The target was a heavy metal transporter from Betaproteobacteria, possibly a single domain of it.

Target sequence: MVTFEVKGMTCGHCAGLITKALKDLDSAAKVTIDIEQHLVSVVPIEATVEELQEAIVEAGYTQMPMV

Starting antibody Fv, numbered sequentially along each chain: VH: QVQLQETGGGLVQPGGSMKISCVTSGFTEDILFMSWVRQSPGKGLEWVAEILKVDISETTYYAPSVKGRFTVSRDDSQNMVYLQMNNLRAEDTGIYYCAQWDSDIAVSAYWGQGTTVTVSS VL: DIVLTQTPLTLPVSPGQRATISCRASQSVIRGRYELLNWYQQKPGQPPKLLVHAASNLVSGVPARFSGSGSGTDFTLTIHPVEPEDFATYYCQQDSSIPATFGGGTKLEIK

Computed backbone of the complex, before any changes:
């Protein structure tokens, strides 16, 4: 499981766009969203961490990996 | 095409409780973003609560004016979202809409016809 | 909370003319690369209808006479030409931070 802090994810709209980008990259991946903490957690099936980071950036958001 | 229908509104005394429901034809198991929005005469529209489901995770958010009094829940087997309203106040009076976001644009694009909640002594 | 201030409160216009409705946000509604400001139309006895999302994106099926513009904190909805079916109340709404909030509404009235 990889967790990203996405400070620009402050609403349902943001969470939706980020989720779509991650699912388009890795359709079987499991995504967990916490808008109040600005956290996105992903259990990837095929994608690498770098590909997940790129998907978030391509959706228009800045991200920071978490431990 | 998503269609929504609210039910369960009515008259309730201050301090009372009420549960209202929203059934949707657009319910999916993977992603559900739904909001409760109310409208009172003369006050316009007010966002009340939101449920965000992604895969198995589910998170709820509340407006400060209702936090601690209102609870959103859902029942996937019935395609239902609920709003439990406790300790109701006169200012909670209004038309309550459920609204579902469009997954392509991530905005509340589908709205029910509303159910009226009247809190009056 | 982000406060949205709509002006004018009431906008009398004649059919065929241009209507311009303003919405000012107390804080920026930019998140990521998006202006998270939406416009809804509401007629009596009906739920709100989404017209514009992300400041300037017209929803499919909404007539091209509607347009949204603006950035950061200052946004406009323009209707040109105004048609008889456009007389309604218009709300801006931000969903850039929780809680989502609405403007107070602008009633478009026949002059």
């Amino acid at each position: 499981m990889v967790t990203f802090e996405v400070k620009g994810m402050t609403c349902g709209h943001c969470a939706g766009l980020i989720t779509k980008a991650l699912k388009d990259l890795d359709s079987a991946a499991k995504v967990t969203i916490d808008i109040e903490q600005h956290l996105v957690s992903v259990v990837p099936i095929e994608a690498t961490v770098e590909e997940l980071q790129e998907a978030i950036v391509e959706a228009g958001y800045t991200q920071m990996p978490m431990v | 095409q998503v269609q929504l229908q609210e039910t369960g509104g009515g008259l309730v005394q201050p301090g009372g409780s009420m549960k209202i429901s929203c059934v949707t034809s657009g319910f999916t198991e993977d992603i559900l973003f739904m909001s409760w929005v109310r409208q009172s005469p003369g006050k316009g529209l007010e966002w009340v609560a939101e449920i965000l489901k992604v895969d198995i995770s589910e998170t709820t958010y509340y407006a400060p004016s209702v936090k601690g009094r209102f609870t959103v829940s859902r029942d996937d087997s019935q395609n239902m979202v609920y709003l439990q309203m406790n300790n109701l106040r006169a200012e909670d009076t209004g038309i309550y809409y459920c609204a579902q976001w469009d997954s392509d644009i991530a905005v509340s694009a589908y709205w029910g016809q509303g159910t009226t909640v009247t809190v009056s002594s | 909370d982000i406060v949205l201030t709509q002006t004018p409160l009431t906008l009398p216009v004649s059919p065929g003319q241009r209507a311009t409705i303003s919405c000012r946000a107390s804080q920026s509604v930019i998140r990521g690369r998006y202006e998270l400001l939406n416009w809804y139309q509401q007629k009596p006895g009906q739920p709100p209808k989404l017209l514009v999302h992300a400041a300037s994106n017209l929803v499919s099926g909404v007539p091209a006479r509607f347009s949204g513009s603006g950035s950061g904190t200052d946004f406009t909805l323009t209707i040109h030409p105004v048609e008889p079916e456009d007389f309604a109340t218009y709300y801006c709404q931000q969903d850039s931070s929780i809680p989502a909030t609405f403007g107070g509404g602008t009633k478009l009235e026949i002059k």

All structures and outcomes described here were predicted computationally, and none was measured in an experiment.

## Variant 1: VH 31

Changing I to V at VH position 31 yielded a binder predicted to grip the target about as firmly as the template (the best design so far, here the starting Fv). In CDR-H1, I31 had rested against target T19, whereas the shorter valine made no stable contact. That contact appeared dispensable, and the change was not kept.

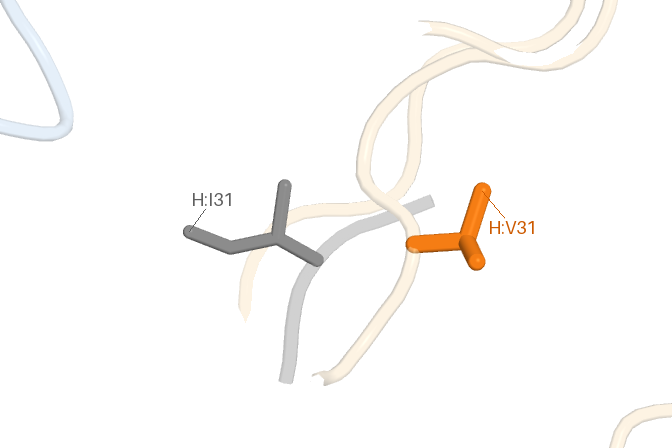
VH I to V at position 31, with the old binder overlaid on the new pose, the old side chain gray and the new one orange; target residues, blue in these close-ups, were too distant to draw. Here and below, any dashes link polar atoms that lie close in one sampled model; the description keeps to bonds found in a majority of the models.

## Variant 2: VH 31 and VL 98

The binder bearing I to V at VH position 31 and I to T at VL position 98 performed like the template in the predictions. In CDR-L3, I98 had formed a backbone hydrogen bond with target T10 and touched target I35. Threonine bonded to T10 and lay against target C11, while VH V31 only grazed target T19. The pose shifted, with VH E50 gaining hydrogen bonds as VH Y61 and A106 lost theirs, apparently an even exchange. The template was retained.

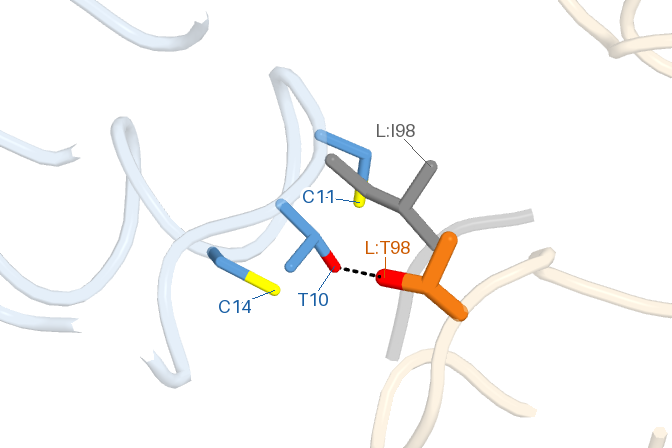
VL I to T at position 98 near target T10, C11 and C14, with the old binder overlaid on the new pose.

## Variant 3: VL 96

The S to A change at VL position 96 was predicted to be neutral for binding. This CDR-L3 serine had bonded to target T10 through its backbone, and alanine held no lasting contact. Since alanine offers the same backbone groups, the chemistry did not readily explain the loss. Serine was kept.

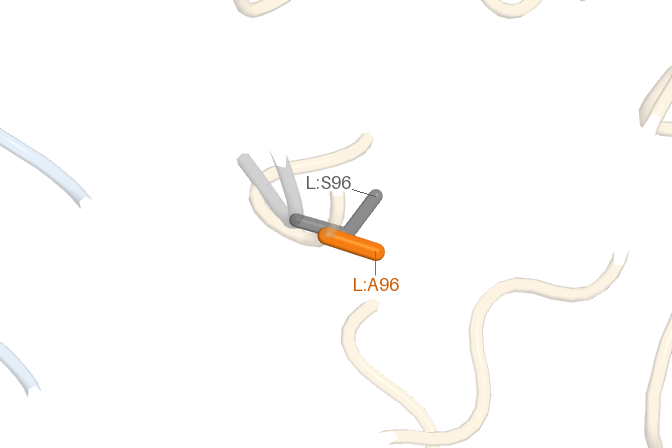
VL S to A at position 96, with the old binder overlaid on the new pose and no target residue near enough to draw.

## Variant 4: VH 107

The mutant with V to F at VH position 107 was classified as neutral for predicted affinity. The larger ring in CDR-H3 settled against target H13, which valine had only brushed. Neighbouring VH A106 lost its own packing with H13, however, so one contact may simply have replaced another. The change was discarded.

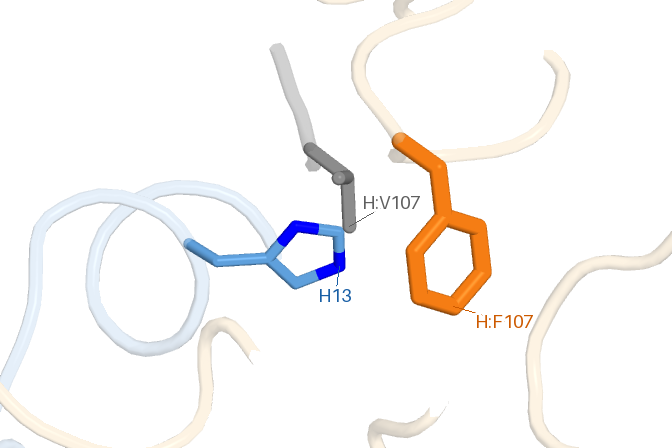
VH V to F at position 107 beside target H13.

## Variant 5: VH 103, VL 32 and VL 34

Combining S to H at VH position 103, G to P at VL position 32 and Y to K at VL position 34 left the predicted grip about as firm as the template's. VH 103 remained marginal to target K20. In CDR-L1, proline fitted against target G60 and Y61 more closely than glycine had, but lysine abandoned the tyrosine's contacts with target L17 and Y61. Gain and loss may have cancelled, and the template stood.

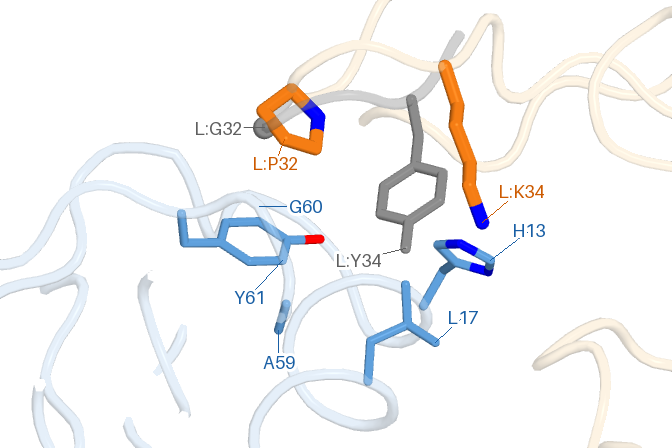
VL G to P at position 32 and Y to K at position 34, with target H13, L17, A59, G60 and Y61.

## Variant 6: VH 57, VL 31 and VL 32

The binder bearing S to Y at VH position 57, R to Y at VL position 31 and G to L at VL position 32 was predicted to underperform the template by a wide margin. It could not be placed reliably on the target. Previously, VH S57 had touched target T32, VL R31 had bonded to target T10 and lain against C14, and VL G32 had skimmed target G60 and Y61. Crowding or the loss of arginine's hydrogen bond might have been responsible. The set was rejected.

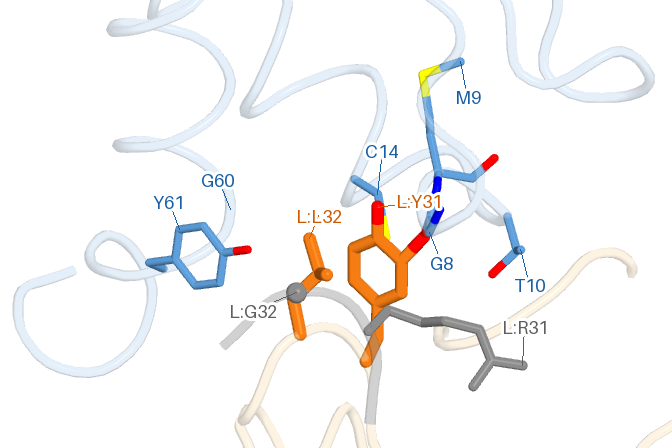
VL R to Y at position 31 and G to L at position 32, with target G8, M9, T10, C14, G60 and Y61.

## Variant 7: VH 54, VH 55 and VL 36

Together, V to L at VH position 54, D to K at VH position 55 and L to H at VL position 36 severely hurt predicted binding. No dependable pose emerged. In the template's CDR-H2, V54 had sat against target V31 and I33, while D55 had formed a salt bridge with target K23, touched K30 and bonded to the V31 backbone. VL L36 had contacted target H13. Placing lysine near the target's lysines plausibly caused repulsion, although that change was not isolated. None was kept.

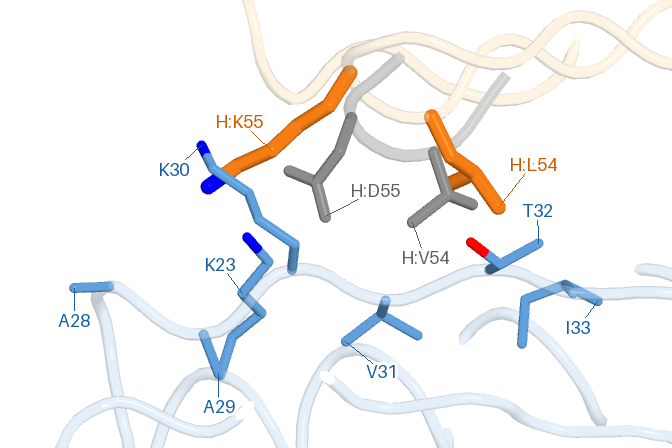
VH V to L at position 54 and D to K at position 55, overlaid on the earlier pose, with target K23 and A28 to I33.

## Variant 8: VH 55, VH 59 and VL 34

The mutant with D to N at VH position 55, T to I at VH position 59 and Y to H at VL position 34 was classified as reducing predicted affinity. Its pose was again uncertain. Asparagine lacked the charge for the salt bridge with target K23, isoleucine lacked the hydroxyl that probably bonded to the target I33 backbone, and histidine replaced a larger ring beside target L17. Both variants that removed VH D55 thus scored lower, suggesting without proving that its charge mattered. The template was unchanged.

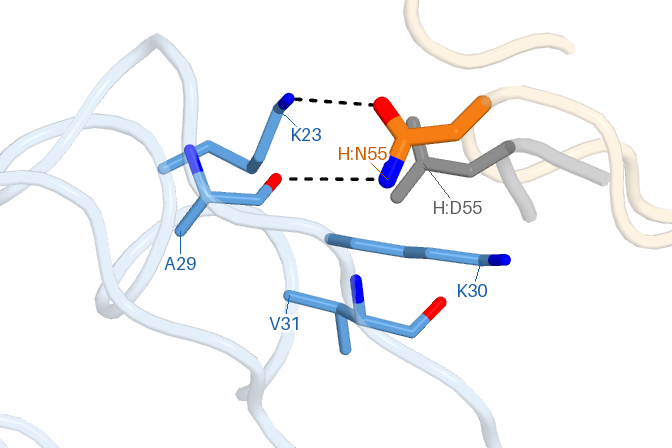
VH D to N at position 55, with target K23, A29, K30 and V31.

## Variant 9: VL 98

Changing I to Y at VL position 98 yielded a binder predicted to grip the target more firmly than the template. Isoleucine's backbone bond with target T10 disappeared, but tyrosine preserved the contact with target I35, added C11 and bonded to the G12 backbone. VH W101 also gained contact with target G12 and H13, although some other VH contacts lapsed. A long ring with a polar tip seemed to suit this site better than either isoleucine or threonine. This variant became the template.

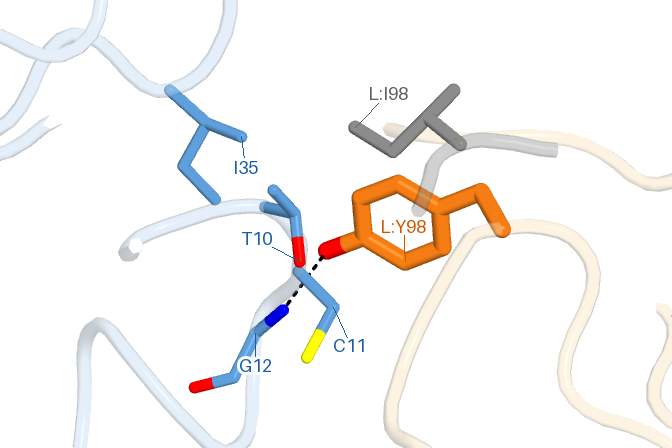
VL I to Y at position 98, with target T10, C11, G12 and I35.

## Variant 10: VH 106 and VL 97

The binder bearing A to F at VH position 106 and S to V at VL position 97 was predicted to outperform the template. In CDR-H3, alanine had reached only target G16, whereas phenylalanine covered H13, G16, L17 and K20 along the target helix. VL 97 stayed at the fringe of target T10 and C11. Burial of the helix face was the likelier explanation, though neither change was tested alone. Both were carried forward.

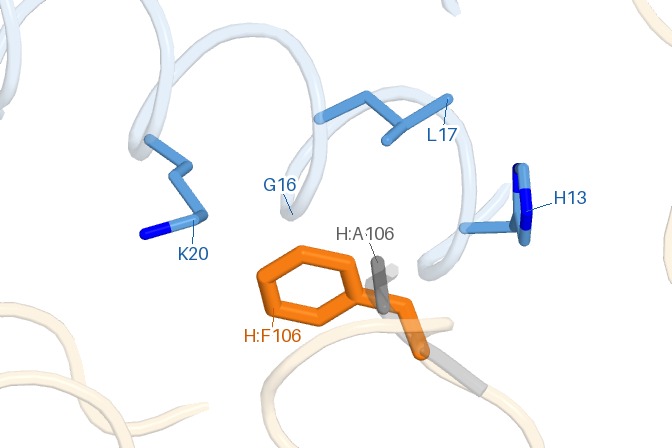
VH A to F at position 106, with target H13, G16, L17 and K20.

## Variant 11: VH 57 and VL 36

The changes S to Q at VH position 57 and L to F at VL position 36 were jointly neutral for predicted binding. Glutamine touched target T32 and bonded to the I33 backbone, where serine had scarcely made contact. Phenylalanine extended leucine's contact with target H13 to C11, C14 and L17. VH Y61 meanwhile lost its bond to the target I35 backbone and its contact with E36, perhaps offsetting these gains. The pair was not adopted.

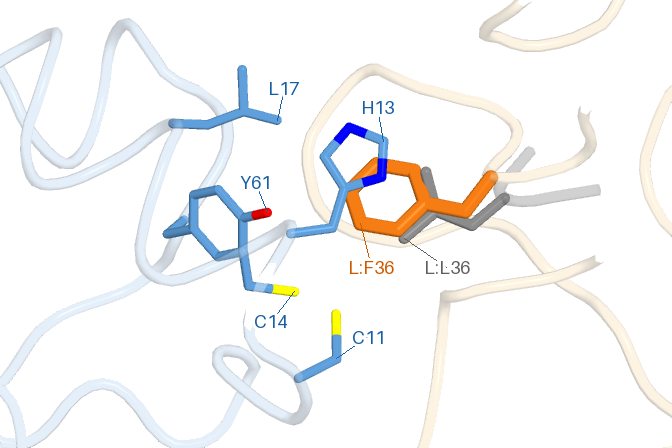
VL L to F at position 36, with target C11, H13, C14, L17 and Y61.

## Variant 12: VH 33, VL 33 and VL 100

The mutant with F to I at VH position 33, R to L at VL position 33 and A to Y at VL position 100 was classified as enhancing predicted affinity. VH 33 largely withdrew from target G16. VL L33 gave up arginine's bond to the target E58 backbone but stayed against A59 and G60. In CDR-L3, where alanine had made no stable contact, Y100 lay against target C11 and H13 and bonded to the G12 and H13 backbone. VH E50 also bonded to H13. Closer enclosure of this segment may have driven the gain, and all three changes entered the template.

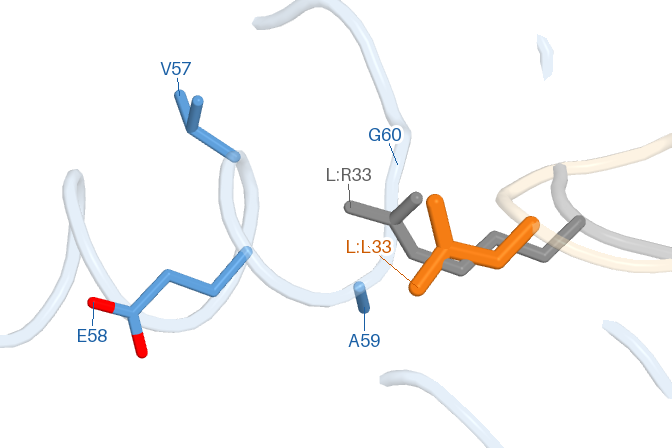
VL R to L at position 33, with target V57, E58, A59 and G60.

## Variant 13: VH 57, VL 32 and VL 98

Changing S to T at VH position 57, G to S at VL position 32 and Y to F at VL position 98 gave a weaker predicted grip than the template's. VH T57 lost serine's faint contact with target V31, and VL S32 moved against target Y61. VL F98 still touched target C11 but lost I35 and the bond to the G12 backbone, and VH E50 released target H13. This was consistent with a role for the tyrosine hydroxyl, though the other changes could have contributed. The template was retained.

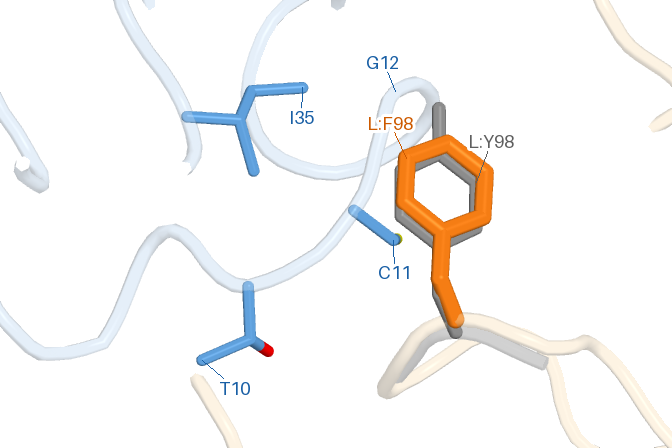
VL Y to F at position 98, with target T10, C11, G12 and I35.

## Variant 14: VH 56 and VH 57

The binder bearing I to D at VH position 56 and S to Q at VH position 57 outperformed the template in the predictions. In CDR-H2, position 56 made no stable contact before or after, while glutamine reached the backbone of target I33 in a strand. The same bond had brought no net gain in variant 11, so the different background or the replacement of an unengaged hydrophobic residue may have mattered. The contacts did not settle this. Both changes were kept.

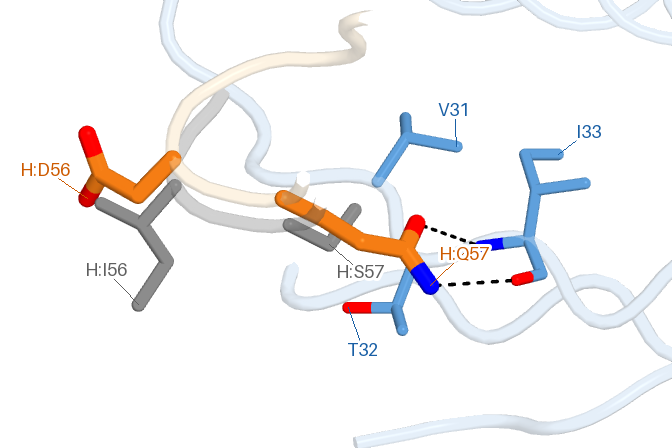
VH S to Q at position 57 and I to D at position 56, with target V31, T32 and I33.

## Variant 15: VL 31, VL 95 and VL 98

In combination, R to H at VL position 31, D to L at VL position 95 and Y to N at VL position 98 greatly hurt predicted binding. VL H31 bonded to the target K7 backbone but lost arginine's T10 bond and C14 contact. VL L95 engaged target T10 and C11 in place of aspartate's bond to H13, and VL N98 lost tyrosine's hold on C11 and G12. VH E50 also released H13, and VH D30 lost its salt bridge with target K23. Dismantling the polar network around H13 offered a plausible explanation. The changes were rejected.

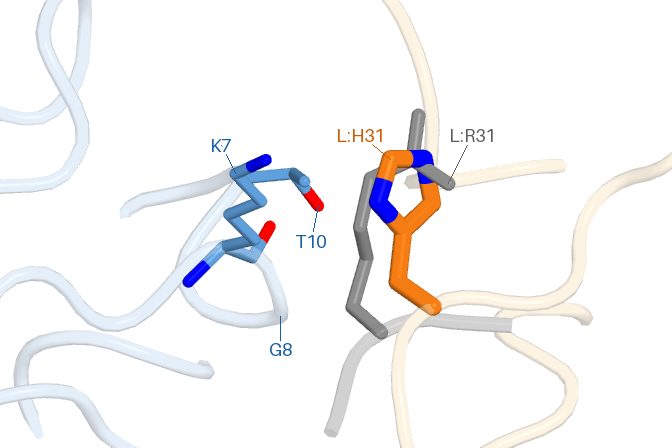
VL R to H at position 31 near target K7, G8 and T10, with the old binder overlaid on the new pose.

## The final design and the target's preferences

Variant 14 was the best design overall, with a confidently modelled interface and far better predicted binding than the starting Fv.

Final sequence: VH: QVQLQETGGGLVQPGGSMKISCVTSGFTEDILIMSWVRQSPGKGLEWVAEILKVDDQETTYYAPSVKGRFTVSRDDSQNMVYLQMNNLRAEDTGIYYCAQWDSDIFVSAYWGQGTTVTVSS VL: DIVLTQTPLTLPVSPGQRATISCRASQSVIRGLYELLNWYQQKPGQPPKLLVHAASNLVSGVPARFSGSGSGTDFTLTIHPVEPEDFATYYCQQDSVYPYTFGGGTKLEIK

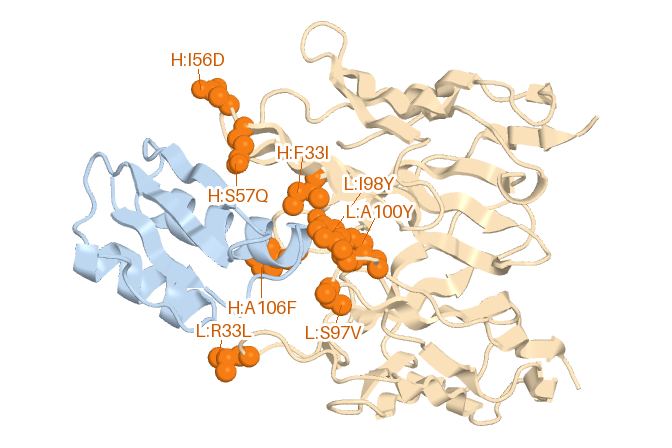
The whole final complex, with the target pale blue, the binder pale orange and side chains that differ from the start as orange spheres.

The predictions favored a binder that enclosed target T10 to H13 with both rings and hydrogen-bonding groups. Tyrosine at VL 98 had the clearest support, having improved the prediction alone. It was joined by tyrosine at VL 100, arginine at VL 31 beside target T10, and acidic residues at VH 50 and VL 95 bonded to target H13. Further along the helix, the models favored a large aromatic residue at VH 106 against target L17 and K20, and aspartates at VH 30 and 55 facing target K23. The target strand accommodated a compact hydrophobic residue at VH 54 and glutamine at VH 57.

On the evidence of combined changes, the predictions argued against removing or reversing the charge at VH 55, replacing VL R31 or D95, and stripping the hydroxyl or ring from VL Y98. Extra bulk at VH 107, or at VL 36 alongside VH Q57, added contacts without a predicted benefit.